# Nanobody edits against a GIY-YIG domain-containing protein

The target is a GIY-YIG domain-containing protein from an Alphaproteobacteria bacterium.

Target sequence: MQEHVYWVYILFDTRAGETYIGVTNDLKRRVFEHKMELISGFTKDKHIHKLGYYEEYKYIDNAIAREKALKKWKRAWKYRLIESMNPEWKDLASDLDEYIANVSGV

Starting nanobody, numbered sequentially rather than by an antibody scheme: EVQLQASGGGLVQPGGSLRLSCAASGITSRVVDSSWYRQAPGKQREVVATILGNGVPLYQDSVEGRFTISRDMAKNTVYLQMNSLKPEDTAVYFCNALLVGRYTEQYWGQGTQVTVSS

Predicted complex (target, then binder):
């Protein structure tokens, strides 16, 4: 059986560009939704769709507290945090397939 | 169990220095970042400095150039060297660590009082 998990994540458009911080219970689906909204043109923030950084949480209240803290960070701090996981500023969405398979017990 | 012990506070004159320590015990997971926060009476708690897992330090504008965050990996201890202290630095200082094992978890130390008297 799969436990509920929560994710704090940072999306970006370009290196040192615009960022979006969010919380979700399904990171792969949420990232896919952002990408589909870009293609369909339904999103107001349609240029921000690459996954730059993520953290996995057991409890939603802790994820929300982190999200609020990160939203108060200066832009430069958010870039440094992204680089601590993703120094080449790659779209980490492709890495999620391997991670999701592992936590599902496959 | 992870426990953080903050220490090193005290009473100091303006222009003085203090070194805060945050000793961690029970760490079995990777540290994502470690931070110092402060809370003055009647104010909200605010981040002062953060050191990321890759060693990059980040500072709030009001303390940059005066405060230095560092860590000793062998002692599992994070330090805040506070120089050129001002009365507005008077607050309770708290250390914090964000660790990732199976899940990401945040831990707080008890506060240590810093008082800068004019």
């Amino acid at each position: 059986m799969q436990e509920h998990v929560y994710w704090v994540y940072i999306l970006f458009d370009t290196r040192a560009g615009e960022t979006y911080i969010g919380v979700t219970n399904d990171l792969k689906r949420r990232v896919f939704e952002h990408k589909m909204e870009l293609i369909s043109g339904f999103t107001k923030d349609k240029h921000i769709h690459k996954l730059g950084y993520y953290e996995e949480y057991k409890y939603i209240d802790n994820a929300i507290a982190r999200e609020k803290a990160l939203k108060k960070w200066k832009r430069a701090w958010k870039y440094r945090l992204i680089e601590s996981m993703n120094p080449e500023w790659k779209d980490l969405a492709s890495d999620l397939d391997e991670y999701i398979a592992n936590v599902s017990g496959v | 169990e992870v426990q953080l012990q903050a220490s090193g506070g005290g009473l100091v004159q303006p222009g003085g220095s203090l070194r805060l320590s945050c000793a961690a015990s029970g760490i079995t997971s990777r540290v994502v970042d470690s931070s110092w926060y402060r809370q003055a009476p009647g104010k909200q708690r605010e981040v002062v400095a953060t050191i990321l897992g890759n060693g990059v330090p980040l500072y709030q504008d009001s303390v940059e150039g005066r405060f230095t965050i560092s860590r000793d990996m062998a002692k599992n201890t994070v330090y805040l060297q506070m120089n050129s202290l001002k009365p507005e630095d008077t607050a309770v200082y708290f250390c914090n660590a964000l660790l990732v094992g199976r899940y990401t978890e945040q831990y707080w130390g008890q506060g240590t009082q810093v008082t800068v008297s004019s």

All structures and binding outcomes here are computed predictions, not measurements.

## Trial 1: T104H

Binder T104, in CDR3, hydrogen-bonds to the backbone of target E56 and rests against target Y57. Compared with the starting design, T104H ranks higher for predicted binding and becomes the reference. Histidine keeps those contacts and adds target E55, so its ring probably covers this strand more fully. Elsewhere, binder T50 meets target W73, and binder Y59 gains a backbone hydrogen bond to target W77.

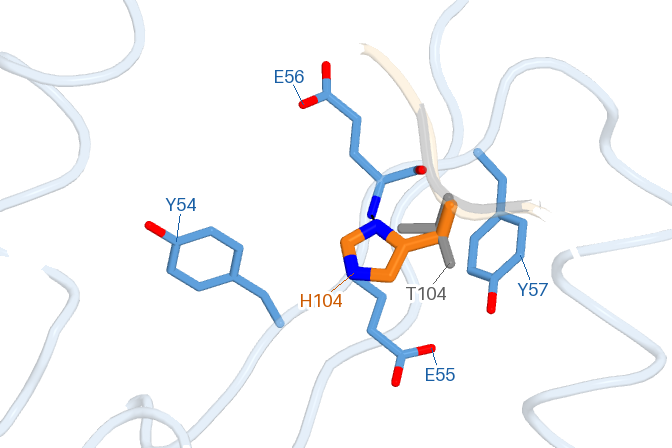
T104H, with the old side chain gray, the new one orange, and target Y54, E55, E56 and Y57 blue. Throughout, dashed lines are the polar contacts of just the one model drawn; the text goes by what most predictions agree on, which may be fewer bonds.

## Trial 2: V31I, V100K, H104V, Q106E

Binder V31 (CDR1) and V100 (CDR3) have no stable contacts, H104 lies along target E55 to Y57, and Q106 grazes target R66. The modelled binder is on par with the reference, which stays. K100 forms a salt bridge with target E56, while V104 keeps the backbone pairing but loses the side-chain hydrogen bond. Gain and loss may cancel.

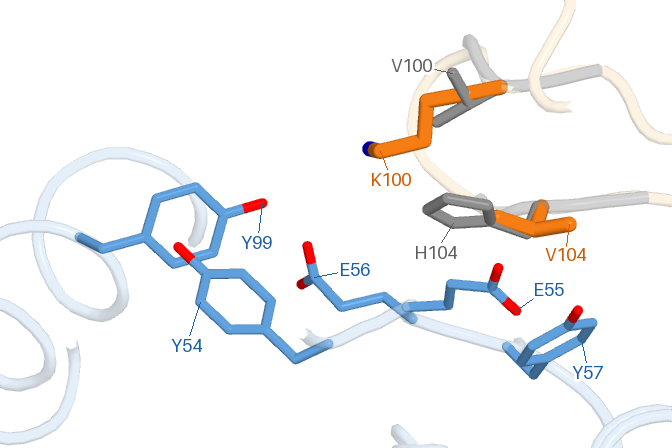
H104V and V100K beside target E55, E56 and Y57.

## Trial 3: V32F, V56Y, Y59L, Y103E

Binder V32 brushes target Y53. In CDR2, V56 meets target R80, and Y59 makes backbone hydrogen bonds to target K74 and W77. In CDR3, Y103 covers target V5, E56, Y57 and K58. Predicted binding deteriorates sharply, and no reliable pose emerges. Replacing a ring with a negative charge beside target E56 may hurt, but that edit is not isolated.

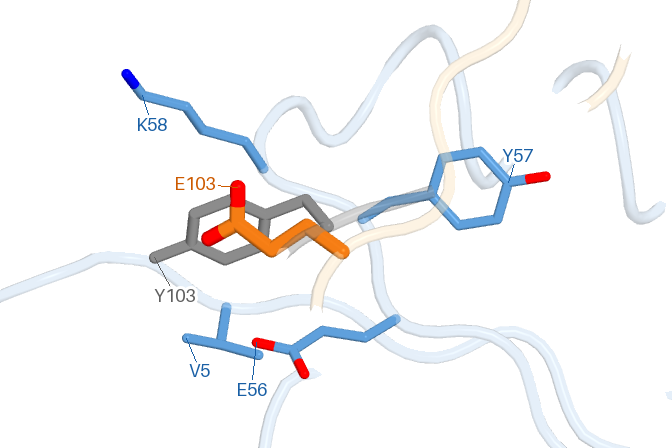
Y103E with target V5, E56, Y57 and K58.

## Trial 4: L58W

Binder L58, in CDR2, sits against target helix residues W77 and R80. L58W ranks far below the reference for predicted binding. Tryptophan trades target R80 for W73, binder V47 loses target W77, and binder Y59 loses its backbone hydrogen bonds. The bulky ring probably displaces its neighbours.

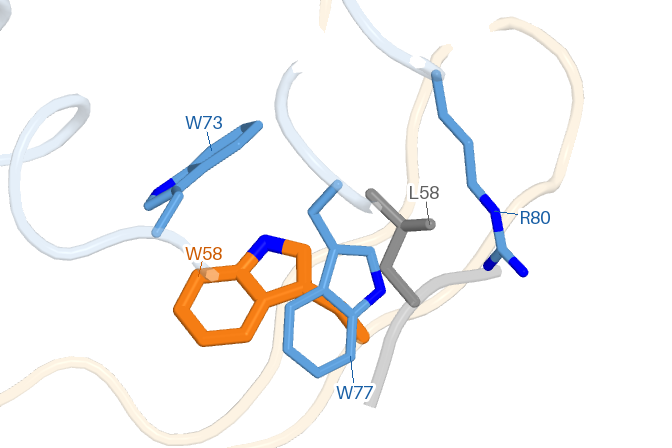
L58W beside target W73, W77 and R80.

## Trial 5: H104L

Binder H104 touches target E55 and Y57 and bonds to the backbone of target E56. With leucine, the binder is predicted to be much looser than the reference, and it cannot be placed reliably. Lost hydrogen bonding may contribute, but valine also lacks it and is tolerated in trial 2, so shape or the accompanying edits may matter.

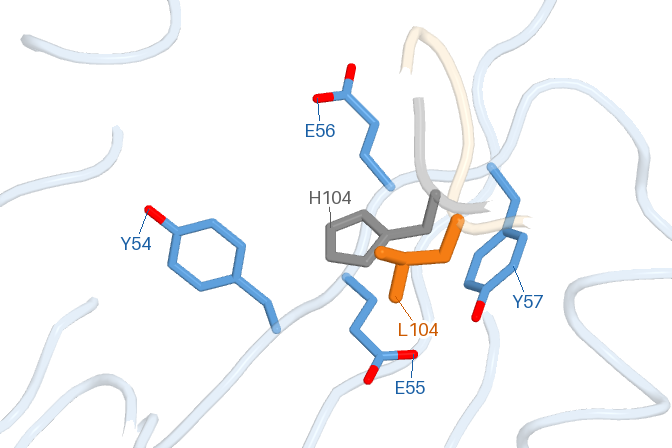
H104L laid onto the reference pose, near target E55, E56 and Y57.

## Trial 6: V56L

Binder V56 leans on target R80. Predicted binding after V56L remains comparable, and the edit is not kept. Leucine makes the same contact, so its extra carbon seems to add little.

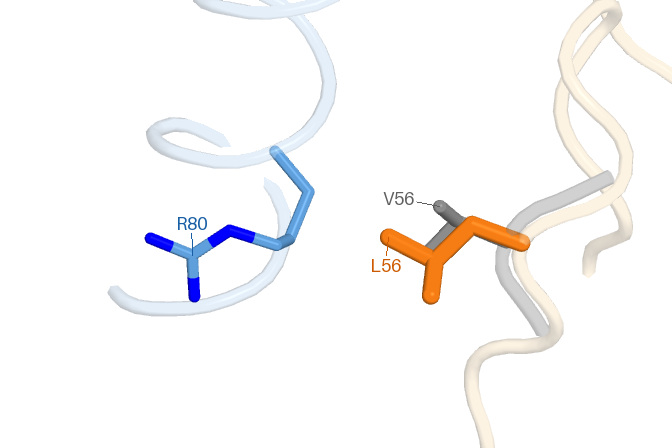
V56L beside target R80.

## Trial 7: T50V, L58F, L98E, Y103H

In CDR2, T50 touches target W73, and L58 target W77 and R80. In CDR3, L98 touches target Y57, and Y103 spans target V5 and E56 to K58. The variant ranks far below the reference for predicted binding. E98 hydrogen-bonds to target Y57 but sits near negatively charged target E55, and H103 loses target V5 and Y57. Binder Y59's hydrogen bonds and binder R102's salt bridge to target E56 also disappear. Repulsion and disturbed packing may both contribute.

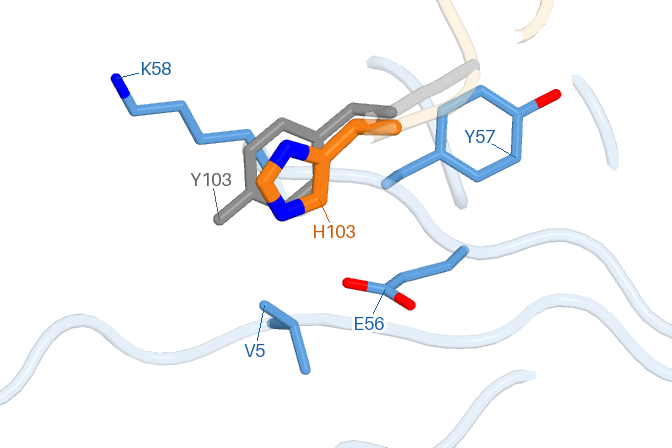
Y103H with target V5, E56, Y57 and K58.

## Trial 8: L58I

Binder L58 contacts target W77 and R80. With isoleucine, the binder is expected to be looser than the reference. As with tryptophan, contact shifts from target R80 to W73, and binder V47 and Y59 lose their holds. Isoleucine matches leucine in size, which suggests that shape matters here.

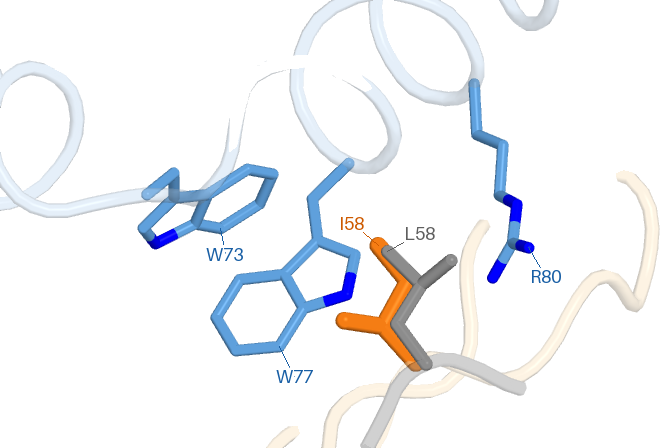
L58I beside target W73, W77 and R80.

## Trial 9: N54V, V56F, R102L, Y103F

Binder N54 skims target S84, V56 meets target R80, R102 pairs with target E56, and Y103 covers target V5 and E56 to K58. Computed binding deteriorates greatly. Both phenylalanines preserve the old contacts, whereas V54 has no stable partner and L102 only grazes target E56. The lost salt bridge is a plausible cause, though it is not tested alone.

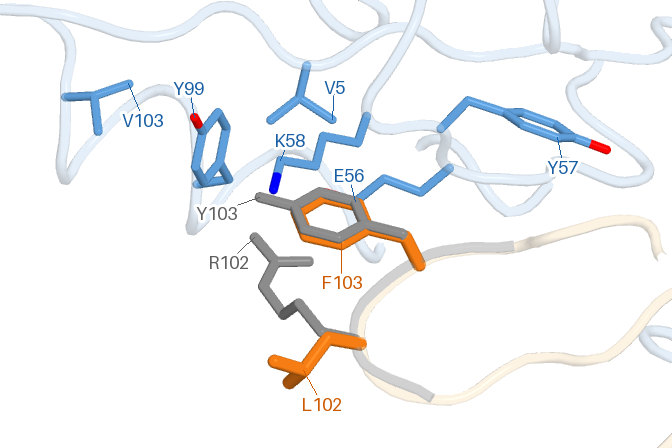
Y103F and R102L near target V5, E56, Y57 and K58.

## Trial 10: L98F

Binder L98 rests against target Y57. L98F ranks below the reference for predicted binding. Phenylalanine keeps that contact and also reaches target R66, so the contacts do not explain the decline.

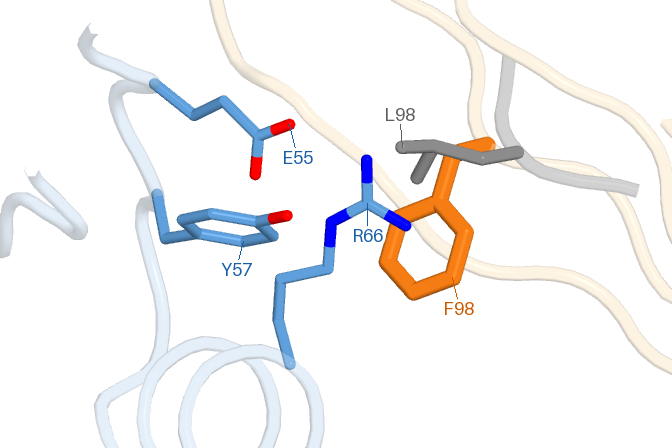
L98F with target E55, Y57 and R66.

## Trial 11: D33L, Y103F, H104S, Q106E

Binder D33, in CDR1, forms a salt bridge with target R66, which binder Q106 brushes. Binder Y103 and H104 line the target strand around E56. The modelled binder is looser than the reference. L33 exchanges the salt bridge for contact with target W73, and F103 keeps tyrosine's contacts. S104 retains the hydrogen bonds but loses target E55, so reduced coverage of the strand may contribute.

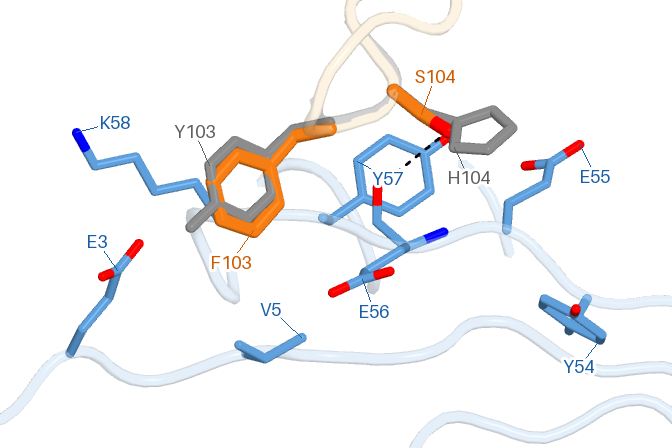
Y103F and H104S near target V5, E55, E56, Y57 and K58.

## Trial 12: D33F, V56F, R102H, Y103Q

Binder D33 and R102 form salt bridges with target R66 and E56, respectively. Binder V56 meets target R80, and Y103 covers target V5 and E56 to K58. Predicted binding deteriorates steeply, leaving no dependable pose. Removing charge pairs and an aromatic ring together may cost too much.

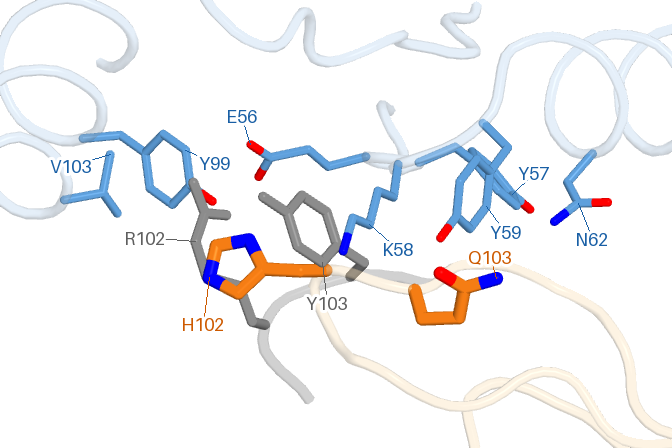
Y103Q and R102H laid onto the reference pose, near target E56, Y57 and K58.

## Trial 13: V56Q

Binder V56 touches target R80. V56Q ranks about level with the reference for predicted binding and is not kept. Glutamine makes the same contact, suggesting that this position need not be hydrophobic.

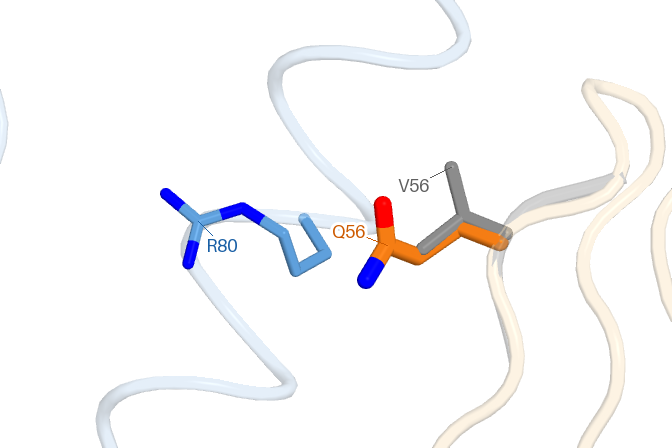
V56Q beside target R80.

## Trial 14: L52W

Binder L52, in CDR2, nestles against target R80 and L81. With tryptophan, the binder is predicted to be far looser than the reference. W52 keeps both partners, but binder T50 loses target W73, and binder Q44 gains a hydrogen bond to target K72. The larger ring may shift how the nanobody sits.

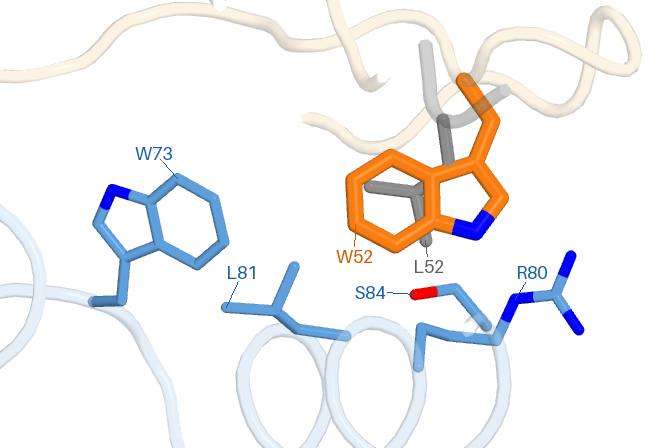
L52W with target W73, R80, L81 and S84.

## Trial 15: S29G, D33L, V100K, Y103F

Binder S29 (CDR1) and V100 lack stable contacts, D33 pairs with target R66, and Y103 covers target V5 and E56 to K58. Predicted binding improves, and this variant becomes the reference. K100 forms a salt bridge with target E56, F103 extends to target E3, and binder R102 gains a salt bridge to that same E3. G29 has no stable partner, and L33 only brushes the target. Binder N54 and L58 gain target S84 and W73, respectively, while binder T50 loses target W73 and Y59 its bond to target W77.

Better pairing with the target's acidic residues may explain the gain. However, V100K also appears in trial 2, and D33L and Y103F in trial 11, without improvement, so the credit belongs to the combination.

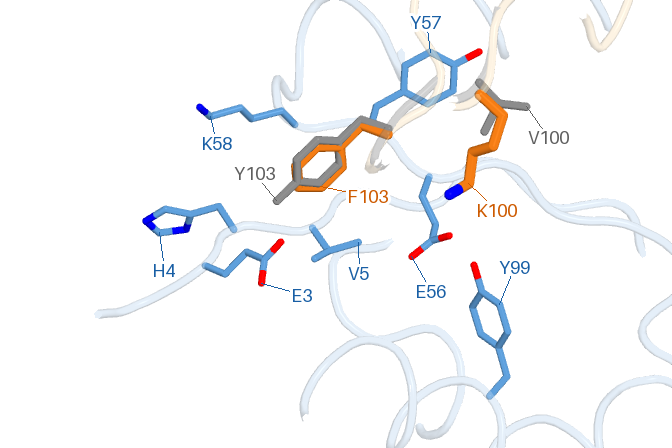
Y103F and V100K near target E3, V5, E56, Y57 and K58.

## Trial 16: N54R, L58S, Y59I, F103L

Binder N54 touches target S84, L58 lies against target W73, W77 and R80, and Y59 bonds to target K74. Binder F103 covers target E3, V5 and E56 to K58. The variant ranks far below the reference for predicted binding and has no trustworthy pose. Shrinking binder residues 58 and 103 may weaken CDR2 and CDR3 packing at once.

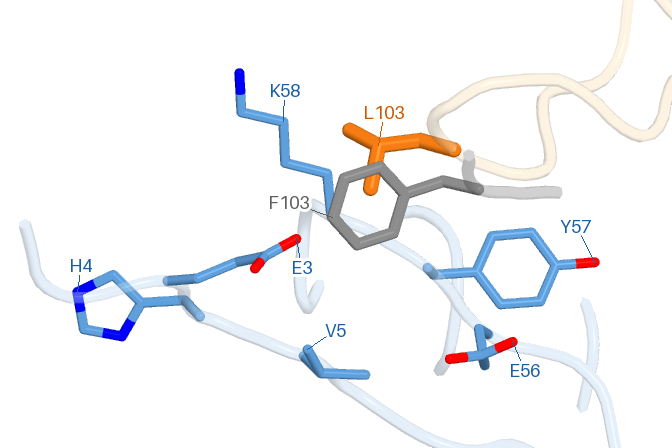
F103L laid onto the reference pose, near target E3, V5, E56, Y57 and K58.

## The resulting design

The best design is that of trial 15, carrying S29G, D33L, V100K, Y103F and T104H. It ranks far above the start for predicted binding, and its interface is modelled with confidence.

Final sequence: EVQLQASGGGLVQPGGSLRLSCAASGITGRVVLSSWYRQAPGKQREVVATILGNGVPLYQDSVEGRFTISRDMAKNTVYLQMNSLKPEDTAVYFCNALLKGRFHEQYWGQGTQVTVSS

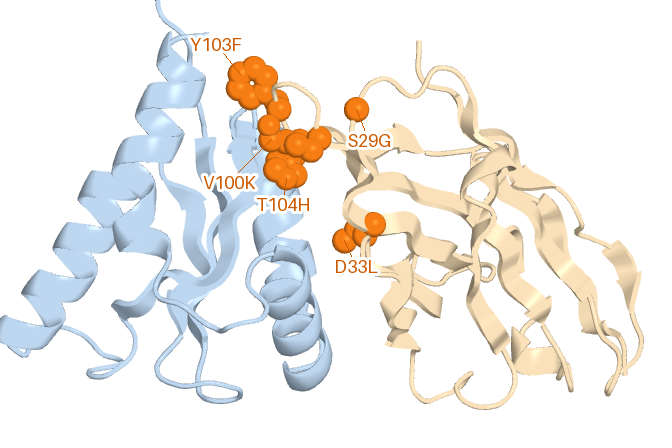
The final complex, with the target pale blue, the binder pale orange and side chains that differ from the start as orange spheres.

## What this target wants

Along the target's E55 to Y57 strand, the predictions favor a CDR3 that combines backbone pairing, rings and positive charge. Histidine at binder 104 is the only edit shown to help alone. The best design also has an aromatic ring at binder 103, with binder K100 and R102 facing target E56 and E3.

Around target W77, R80 and L81, the predictions favor leucines at binder 52 and 58. Binder V47 adds contact with target W77, while binder Y59 and D61 hold target K74. Binder 56 accepts valine, leucine or glutamine, and binder D33's salt bridge is dispensable in the final combination.

The predictions argue against tryptophan at binder 52 or 58, isoleucine at 58, phenylalanine at 98 and leucine at 104. With less certainty, because the evidence comes from combined edits, they also disfavor an acidic residue at binder 98, losing R102, and replacing tyrosine or phenylalanine at 103 with smaller side chains.